Scientist: What is the target here?

Colleague: A recombinase family protein from Kribbella qitaiheensis, though the sequence may cover just one domain of it. Recombinases cut and rejoin DNA. The binder is a nanobody, a single antibody domain, and both chains are numbered straight through from their first residue, not by an antibody scheme.

Target sequence: MTILAENSVSTGQKPAPYVAAYIRRHVLMTPREMAQAQQGIIAFARARGLEIAEIFVEELETVPDAFARMAEKLHGTGERVVILPGVHHLAGLGTPPLVALQAFTADGVQVLIAGHVE

Starting nanobody: QVKLEESGGGLVQAGGSLRLSCAASGSTSIFEFMGWFRQAPGKEREFVADIDWSERYKYYADSVKGRFTIYRDNYKNTVYLQMNSLKPEDTAVYYCNALLDEPVEFYWGQGTQVTVSS

Modelled complex:
């Protein structure tokens, strides 16, 4: 008998969460700050063992198309996570960022803030 | 245990000014956002203003822009709302709101009454 089993030590005891990241290029952000935000999200997720399924980047637009695409992905079942570089990235959605964040948590979406910009 | 304590409400004539304060205790972390909501009798609670930890991002409801100023003192874990040119329509219970970023949690104060008489 020559059956070999390669076992991952990762647990499959519950489904992995769907993890999205959202970054909005705000008029106040320089290209360097934008790059730092992306790097910060990647480092944040890595430190926590999270696998980001998709990074949604919103450019300087009046219609938040990337946010809408992310929201469609977040309507699924199971555990859903959104990583933000900061709450101010929810600006420009037609509601204040704090209100938008409260709506996520009311829908059962876990929001993680990758860190403060020092 | 985080606790928010509002002060500075009261009765004031139209055109007058008040300053609301909200001191947070029970956390040594800087709150990601702090802000104010209000609720008038028979109306839904509405957003008034908020400010992020860096003080770089401030947001106001259209009804208060130019009259209200939000600011914070991170050393004191306190947010302030300077309310000028008060109108009878500003009469409401004002609630302090604060957001911790890890874990993402919202905290609410007990509210302070603001009454603007004509």
């Amino acid at each position: 008998m020559t059956i070999l089993a390669e076992n991952s030590v990762s647990t499959g005891q519950k489904p992995a969460p769907y993890v999205a990241a959202y970054i909005r290029r705000h008029v106040l952000m320089t290209p360097r700050e934008m790059a730092q935000a992306q790097q910060g999200i990647i480092a944040f997720a890595r430190a926590r063992g999270l696998e980001i399924a998709e990074i949604f980047v919103e450019e300087l637009e009046t219609v938040p198309d990337a946010f809408a695409r992310m929201a469609e992905k977040l309507h699924g079942t199971g555990e859903r996570v959104v990583i933000l570089p900061g709450v101010h990235h929810l600006a420009g959605l037609g509601t204040p960022p704090l209100v938008a964040l409260q709506a996520f948590t009311a829908d059962g979406v876990q929001v993680l803030i990758a860190g403060h910009v020092e | 245990q985080v606790k928010l304590e509002e002060s500075g409400g009261g009765l004031v004539q139209a055109g007058g000014s008040l300053r609301l304060s909200c001191a947070a205790s029970g956390s040594t972390s800087i709150f990601e956002f702090m802000g104010w909501f209000r609720q008038a009798p028979g109306k839904e609670r509405e957003f008034v203003a908020d400010i992020d930890w860096s003080e770089r991002y401030k947001y106001y409801a259209d009804s208060v822009k130019g009259r209200f100023t939000i600011y914070r003192d991170n050393y004191k874990n306190t947010v302030y709302l300077q309310m000028n040119s008060l109108k009878p329509e500003d009469t409401a219970v004002y609630y302090c709101n604060a957001l911790l970023d890890e874990p993402v949690e919202f905290y609410w104060g007990q509210g302070t009454q603001v009454t603007v008489s004509s």

Scientist: Where does the nanobody sit?

Colleague: On a largely apolar surface. One part is helical, with V87, L98 and L101 prominent; beside it runs a strand, Q110 to I113; a loop around A91 and P96 closes one side. R48 adds a positive charge, and H116 lies near the strand. Every structure and every binding effect we discuss is computed, and none has been measured.

Scientist: The starting design is the first reference. In CDR1, the binder's E32 hydrogen-bonds through its side chain to the backbone of target V87, packs against V87, and hydrogen-bonds to H116. What does E to K at position 32 do?

Colleague: Predicted binding is much weaker, so the reference stays. The model offers no pose reliable enough to read new contacts from. A likely reason is charge: lysine puts a positive group where a negative one was serving as a partner for H116.

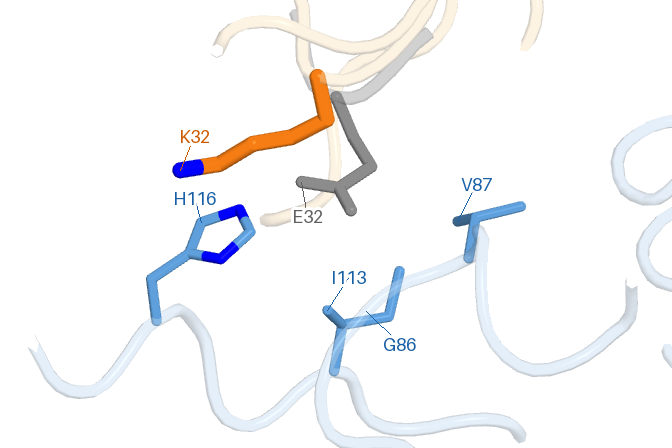
E to K at position 32, old side chain in gray and new one in orange, with target residues G86, V87, I113 and H116 in blue. Each close-up shows one of several predicted models, with close polar atoms joined by dashes; only those that persist from model to model count as bonds in the text.

Scientist: The next candidate makes three changes: I to Y at position 30, E to Y at position 102 and F to L at position 106. I30 has no steady contact. In CDR3, E102 forms a salt bridge with target R48, and F106 lies on L98, L101, Q102 and T105.

Colleague: It loses ground: predicted binding is weaker, and the reference is kept. Again the pose is too uncertain to interpret. Losing the negative charge opposite R48 may contribute, but the three changes can't be separated.

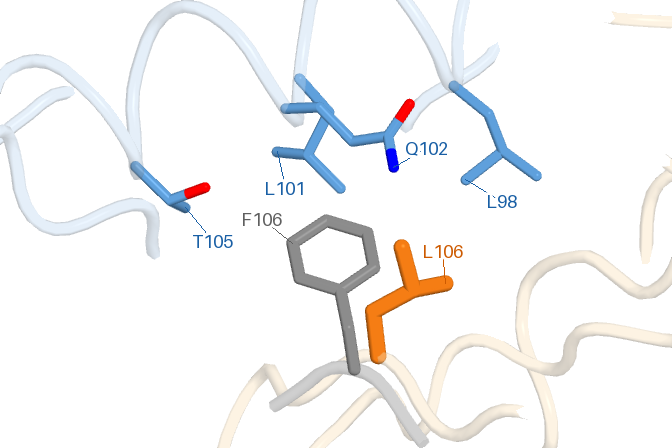
F to L at position 106, with target residues L98, L101, Q102 and T105.

Scientist: Back to CDR1, with E to Y at position 32. The glutamate still has its bonds to the V87 backbone and H116, and its packing on V87.

Colleague: Here predicted binding is stronger, and Y32 enters the reference. The tyrosine side chain keeps the hydrogen bond to the V87 backbone and covers both V87 and I113. It gives up the bond to H116, and Y59 elsewhere loses A91. Probably the larger aromatic side chain suits these apolar neighbors better.

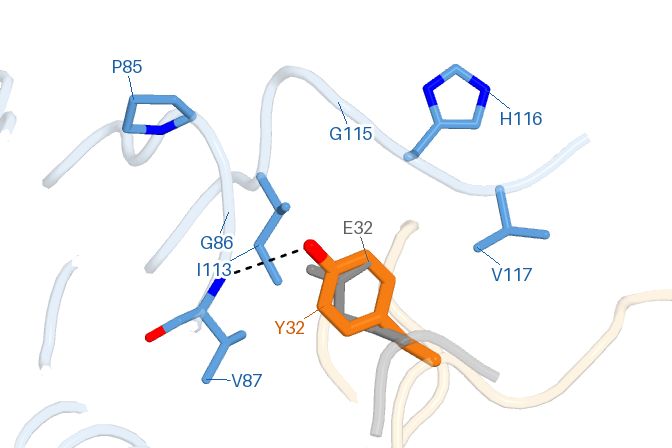
E to Y at position 32, with target residues P85, G86, V87, I113, G115, H116 and V117.

Scientist: Now P to V at position 103, in CDR3. The proline has no steady contact with the target.

Colleague: Predicted binding is much weaker, and the reference doesn't change. No trustworthy pose comes out, and the old contacts don't explain so large a drop.

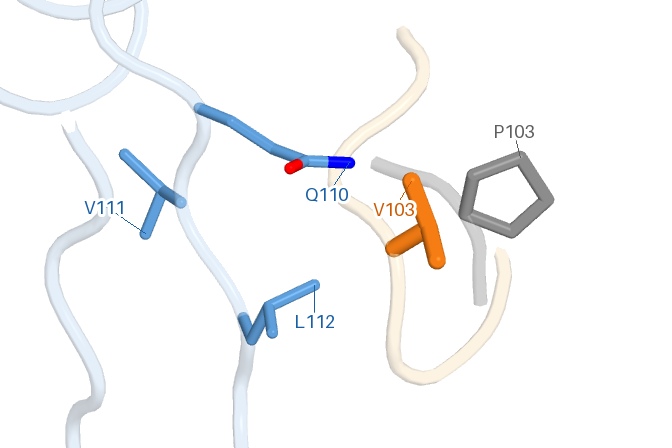
P to V at position 103, with target residues Q110, V111 and L112.

Scientist: Then D to G at position 101. That aspartate, also in CDR3, rests against I113 and H116.

Colleague: That makes predicted binding weaker, so D101 stays. Glycine only grazes I113, although Y32 picks up a contact with H116. The simplest inference is that glycine has no side chain to fill the aspartate's place.

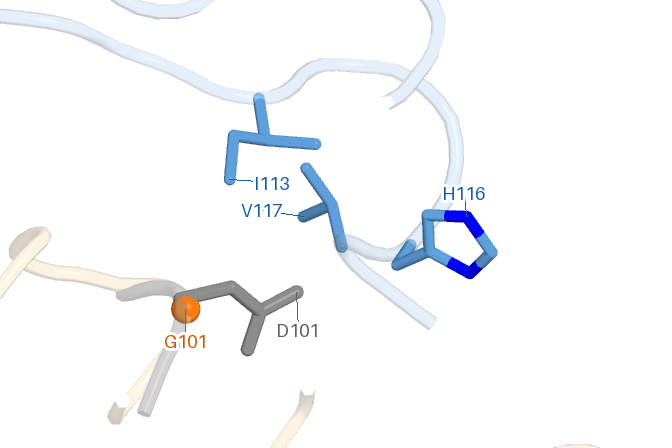
D to G at position 101, with target residues I113, H116 and V117.

Scientist: What about L to F at position 99? The CDR3 leucine packs on L98 and L101.

Colleague: Much weaker predicted binding, and L99 is retained. Phenylalanine keeps both contacts and adds V87, yet V104 loses its hold on I113. The bulkier ring may be disturbing its neighbors, so an extra contact doesn't pay for itself.

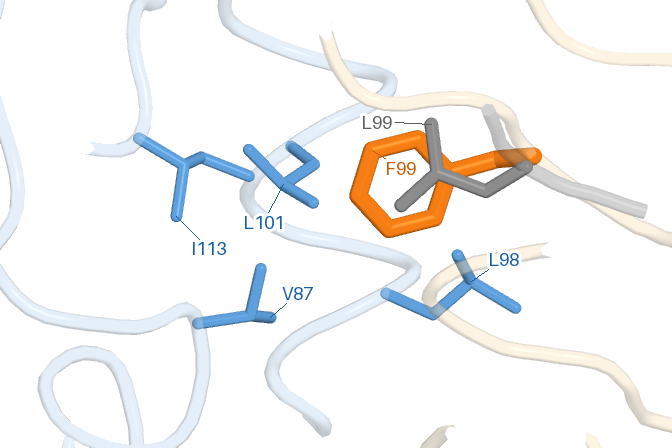
L to F at position 99, with target residues V87, L98, L101 and I113.

Scientist: Another candidate combines Y to F at position 32, L to S at position 99 and D to E at position 101. Y32 bonds to the V87 backbone and packs on V87 and I113; L99 covers L98 and L101; D101 touches I113 and H116.

Colleague: With all three, predicted binding is much weaker, and none is carried forward. The new contacts can't be read with confidence. Serine is a small, polar replacement in an apolar spot, which may hurt, but the blame can't be assigned to any one change.

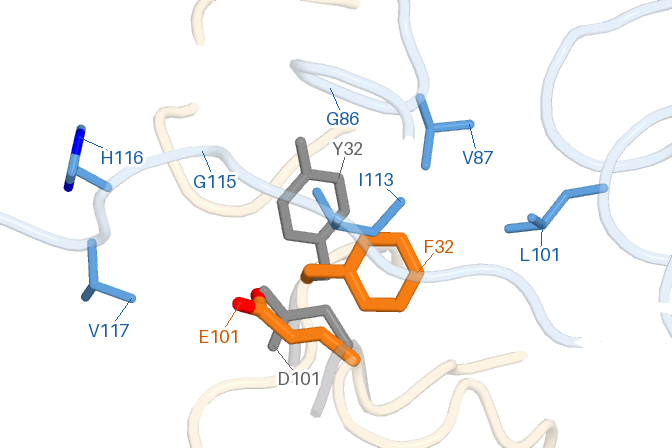
Y to F at position 32 and D to E at position 101, with target residues G86, V87, L101, I113, G115, H116 and V117.

Scientist: Take D to Y at position 101 by itself, then. The aspartate still touches I113 and H116.

Colleague: Predicted binding drops a long way, to much weaker, and the reference holds. The tyrosine side chain hydrogen-bonds to the backbone of I113 and packs on that residue, but the H116 contact goes, and so does V104's packing on I113. Its size is a plausible problem.

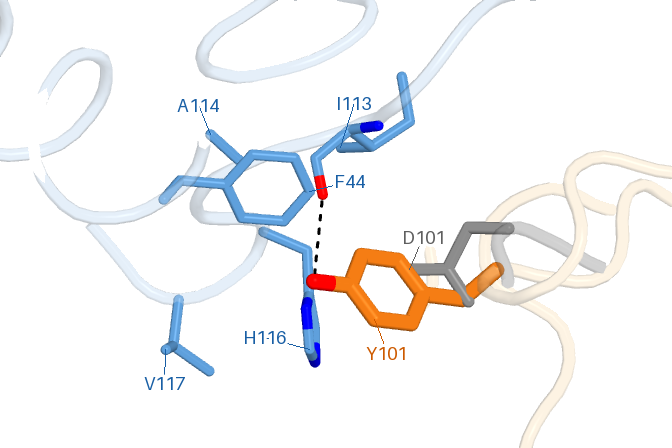
D to Y at position 101, with target residues F44, I113, A114, H116 and V117.

Scientist: And D to L at the same position 101, giving up the same contacts with I113 and H116?

Colleague: Also much weaker in predicted binding; aspartate remains. There is no dependable pose to examine. Leucine brings no charge or polarity, which may matter beside H116.

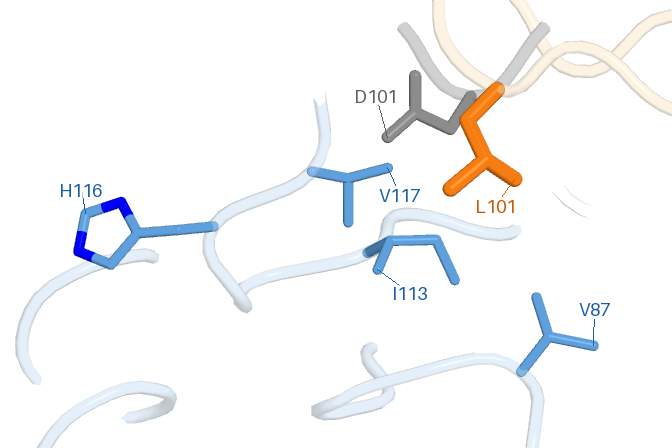
D to L at position 101, with target residues V87, I113, H116 and V117.

Scientist: The next candidate has Y to H at position 32, F to L at position 33 and L to A at position 99. Y32 has its V87 backbone bond and its packing on V87 and I113; F33, also in CDR1, packs on V87 and L98; L99 packs on L98 and L101.

Colleague: Predicted binding is stronger, and all three changes join the reference. H32 still packs on V87 and I113 but no longer bonds to the V87 backbone. L33 reaches P97 as well as V87 and L98, while A99 just brushes L98. Around them, F37 and N97 gain L98, and the D50 side chain bonds to the L98 backbone. Smaller side chains may let the binder settle closer to L98, though the credit belongs to the set.

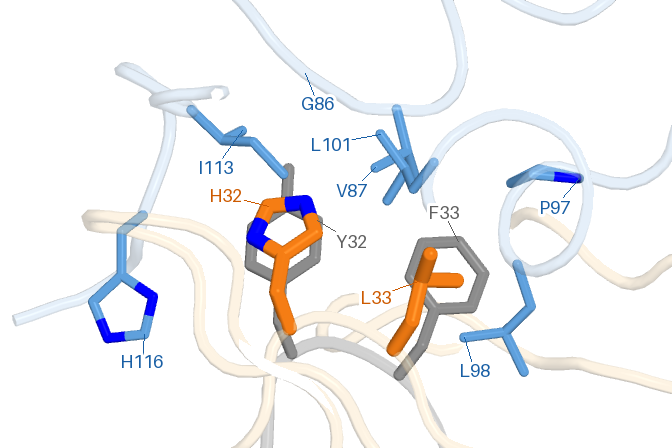
Y to H at position 32 and F to L at position 33, with target residues G86, V87, P97, L98, L101, I113 and H116.

Scientist: On to V to A at position 104. This CDR3 valine packs on L101, V111 and I113, and its backbone pairs with the backbone of V111.

Colleague: Much weaker predicted binding, so V104 stays. Alanine makes only slight contact with T105 and V111, and the backbone bond is gone, though E102 gains L112. The smaller side chain probably leaves apolar surface uncovered.

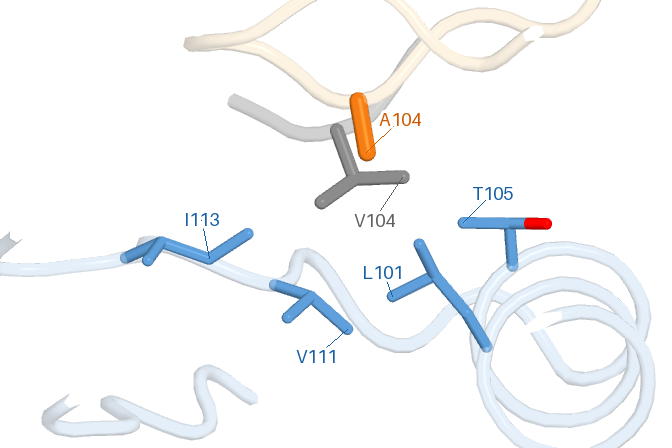
V to A at position 104, with target residues L101, T105, V111 and I113.

Scientist: In CDR2, Y59 packs on P97. What follows from Y to L at position 59?

Colleague: Weaker predicted binding, and tyrosine is kept. Leucine moves its contact to P96 instead. It is apolar but has no aromatic ring, which may be what this proline-lined edge misses.

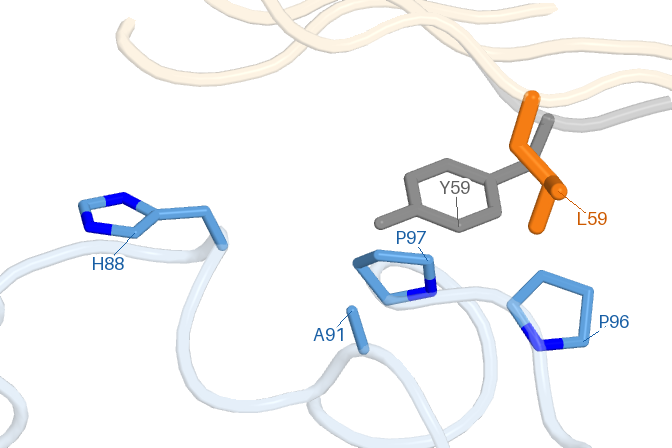
Y to L at position 59, with target residues H88, A91, P96 and P97.

Scientist: F to Q at position 106 comes next. The phenylalanine covers L98, L101, Q102 and T105.

Colleague: Predicted binding is weaker, leaving F106 in the reference. Glutamine stays on L101 and Q102 and adds a hydrogen bond to Q102, but gives up L98 and T105. That bond apparently doesn't make up for the lost apolar cover.

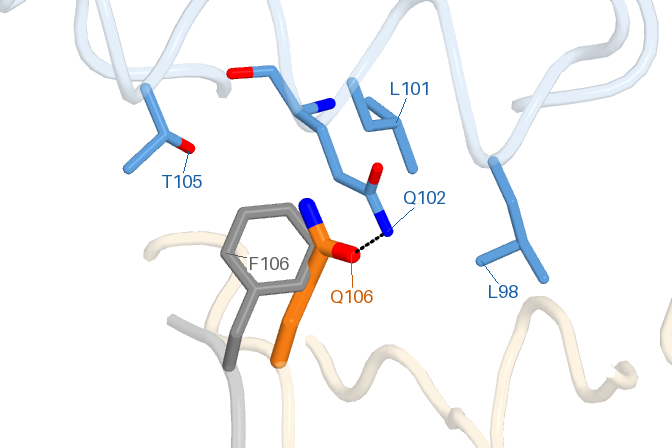
F to Q at position 106, with target residues L98, L101, Q102 and T105.

Scientist: P to V at position 103 comes up again, now in a reference carrying H32, L33 and A99. The proline here packs on Q110.

Colleague: This time predicted binding is stronger, and V103 is carried forward. Valine packs on Q110 and L112. In CDR2, Y57 gains A91, while Y59 gains P96 and a side-chain bond to the G92 backbone. Valine's apolar side chain suits L112, but the contacts don't settle why the same change failed earlier; the background differs at three positions.

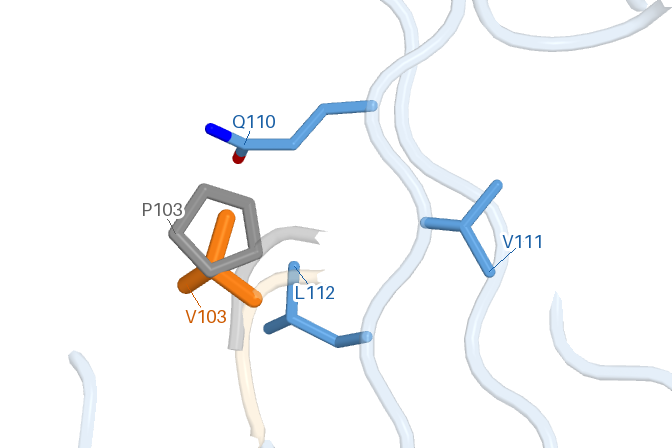
P to V at position 103, with target residues Q110, V111 and L112.

Scientist: Another triple: H to D at position 32, D to G at position 101 and V to A at position 104. H32 packs on V87 and I113, D101 barely meets I113, and V104 packs on V111 and I113 with its backbone paired to V111.

Colleague: Together they give weaker predicted binding, so the reference stands. D32 packs on V87 and H116 and hydrogen-bonds to H116; G101 grazes I113 and H116; A104 keeps the backbone pairing but packs only on L101. Y57 loses A91 and F106 loses L98. Reduced apolar cover is a fair guess, with no single change to blame.

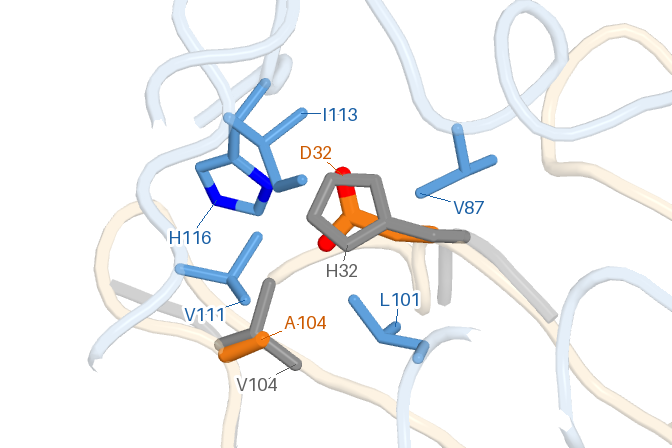
V to A at position 104 and H to D at position 32, with target residues V87, L101, V111, I113 and H116.

Scientist: Does Y to F at position 57 matter? The CDR2 tyrosine packs on H88 and A91.

Colleague: Hardly: predicted binding is about the same, and the reference keeps Y57. F57 holds H88 and drops A91. The tyrosine hydroxyl has no recorded hydrogen bond to the target, which fits its being dispensable.

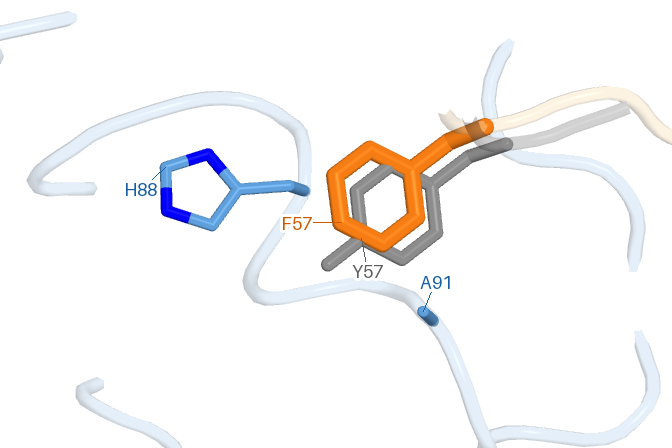
Y to F at position 57, with target residues H88 and A91.

Scientist: Now Y to F at position 59, N to G at position 97 and F to H at position 106, together. Y59 packs on A91, P96 and P97 and bonds to the G92 backbone; N97 packs on L98 and bonds to Q102; F106 covers L98, L101, Q102 and T105.

Colleague: Predicted binding is much weaker, and all three are dropped. No pose is firm enough to show what replaces those contacts. The changes remove groups that were making two hydrogen bonds, a likely cost, but their shares can't be divided.

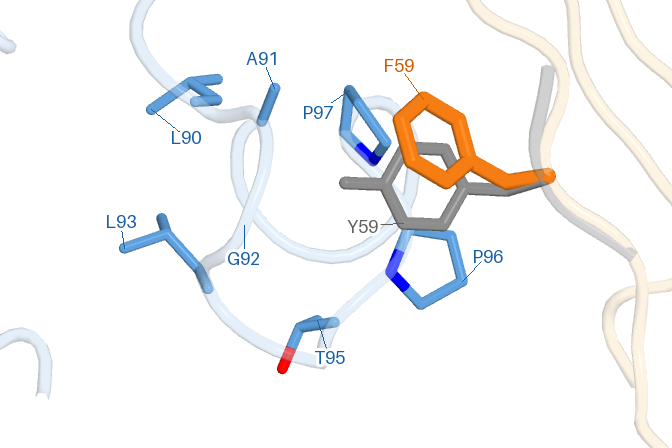
Y to F at position 59, with the variant laid onto the earlier design's pose and target residues L90, A91, G92, L93, T95, P96 and P97.

Scientist: And A to L at position 99, which restores the starting residue? The alanine only skims L98 and L101.

Colleague: No real difference: predicted binding is about the same, and A99 remains. Leucine lightly touches V87 and L101, while V103 loses Q110. The larger side chain seems to gain little here.

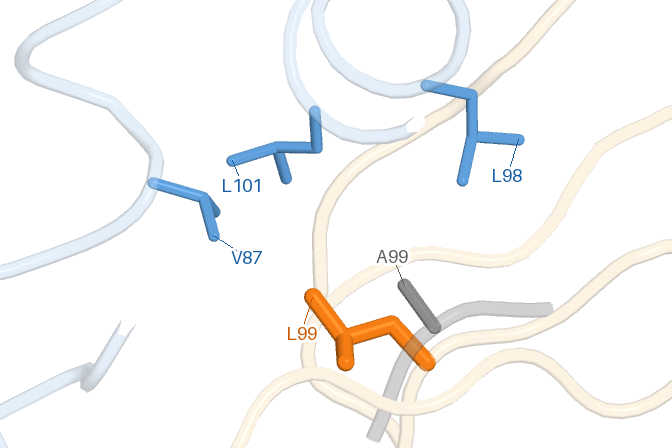
A to L at position 99, with target residues V87, L98 and L101.

Scientist: Which design comes out on top?

Colleague: The reference with H32, L33, A99 and V103. Its predicted binding is far stronger than the starting design's, and its modelled interface is confident. Whether it binds in reality is unknown.

Final design: QVKLEESGGGLVQAGGSLRLSCAASGSTSIFHLMGWFRQAPGKEREFVADIDWSERYKYYADSVKGRFTIYRDNYKNTVYLQMNSLKPEDTAVYYCNAALDEVVEFYWGQGTQVTVSS

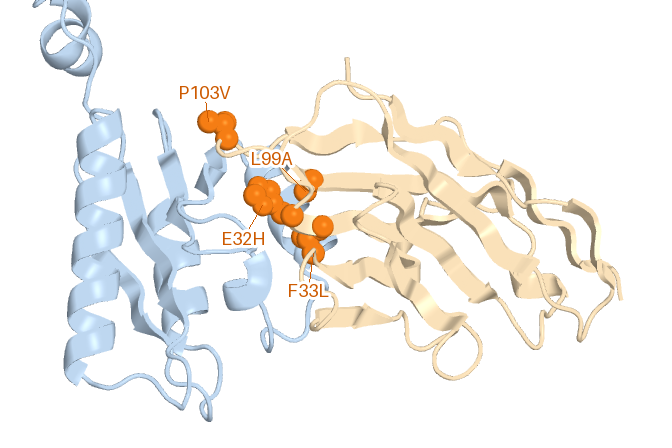
The whole final complex, with the target in pale blue, the binder in pale orange, and the side chains that differ from the start as orange spheres.

Scientist: So what does this target want from a binder?

Colleague: The predictions favor apolar cover in the middle, with polar groups at a few chosen points. At 106, phenylalanine over L98, L101, Q102 and T105 beats glutamine; leucine and histidine also fail there, but only in company. At 104, valine against the strand is favored over alanine. At 59, tyrosine is preferred to leucine, while phenylalanine is tested only in a losing set. At 57, tyrosine and phenylalanine do equally well.

Scientist: And CDR1, with the rest of CDR3?

Colleague: Position 32 favors tyrosine over glutamate, and histidine works alongside L33 and A99; lysine is one to avoid. At 101, keep aspartate: glycine, tyrosine and leucine each lose alone. At 99, alanine and leucine come out level in the final background, but phenylalanine does badly in an earlier one. E102 facing R48 and N97 bonding to Q102 look worth keeping, though each is changed only within a group. Valine at 103 depends on its surroundings, so a change that fails in one background may merit another try once its neighbors differ.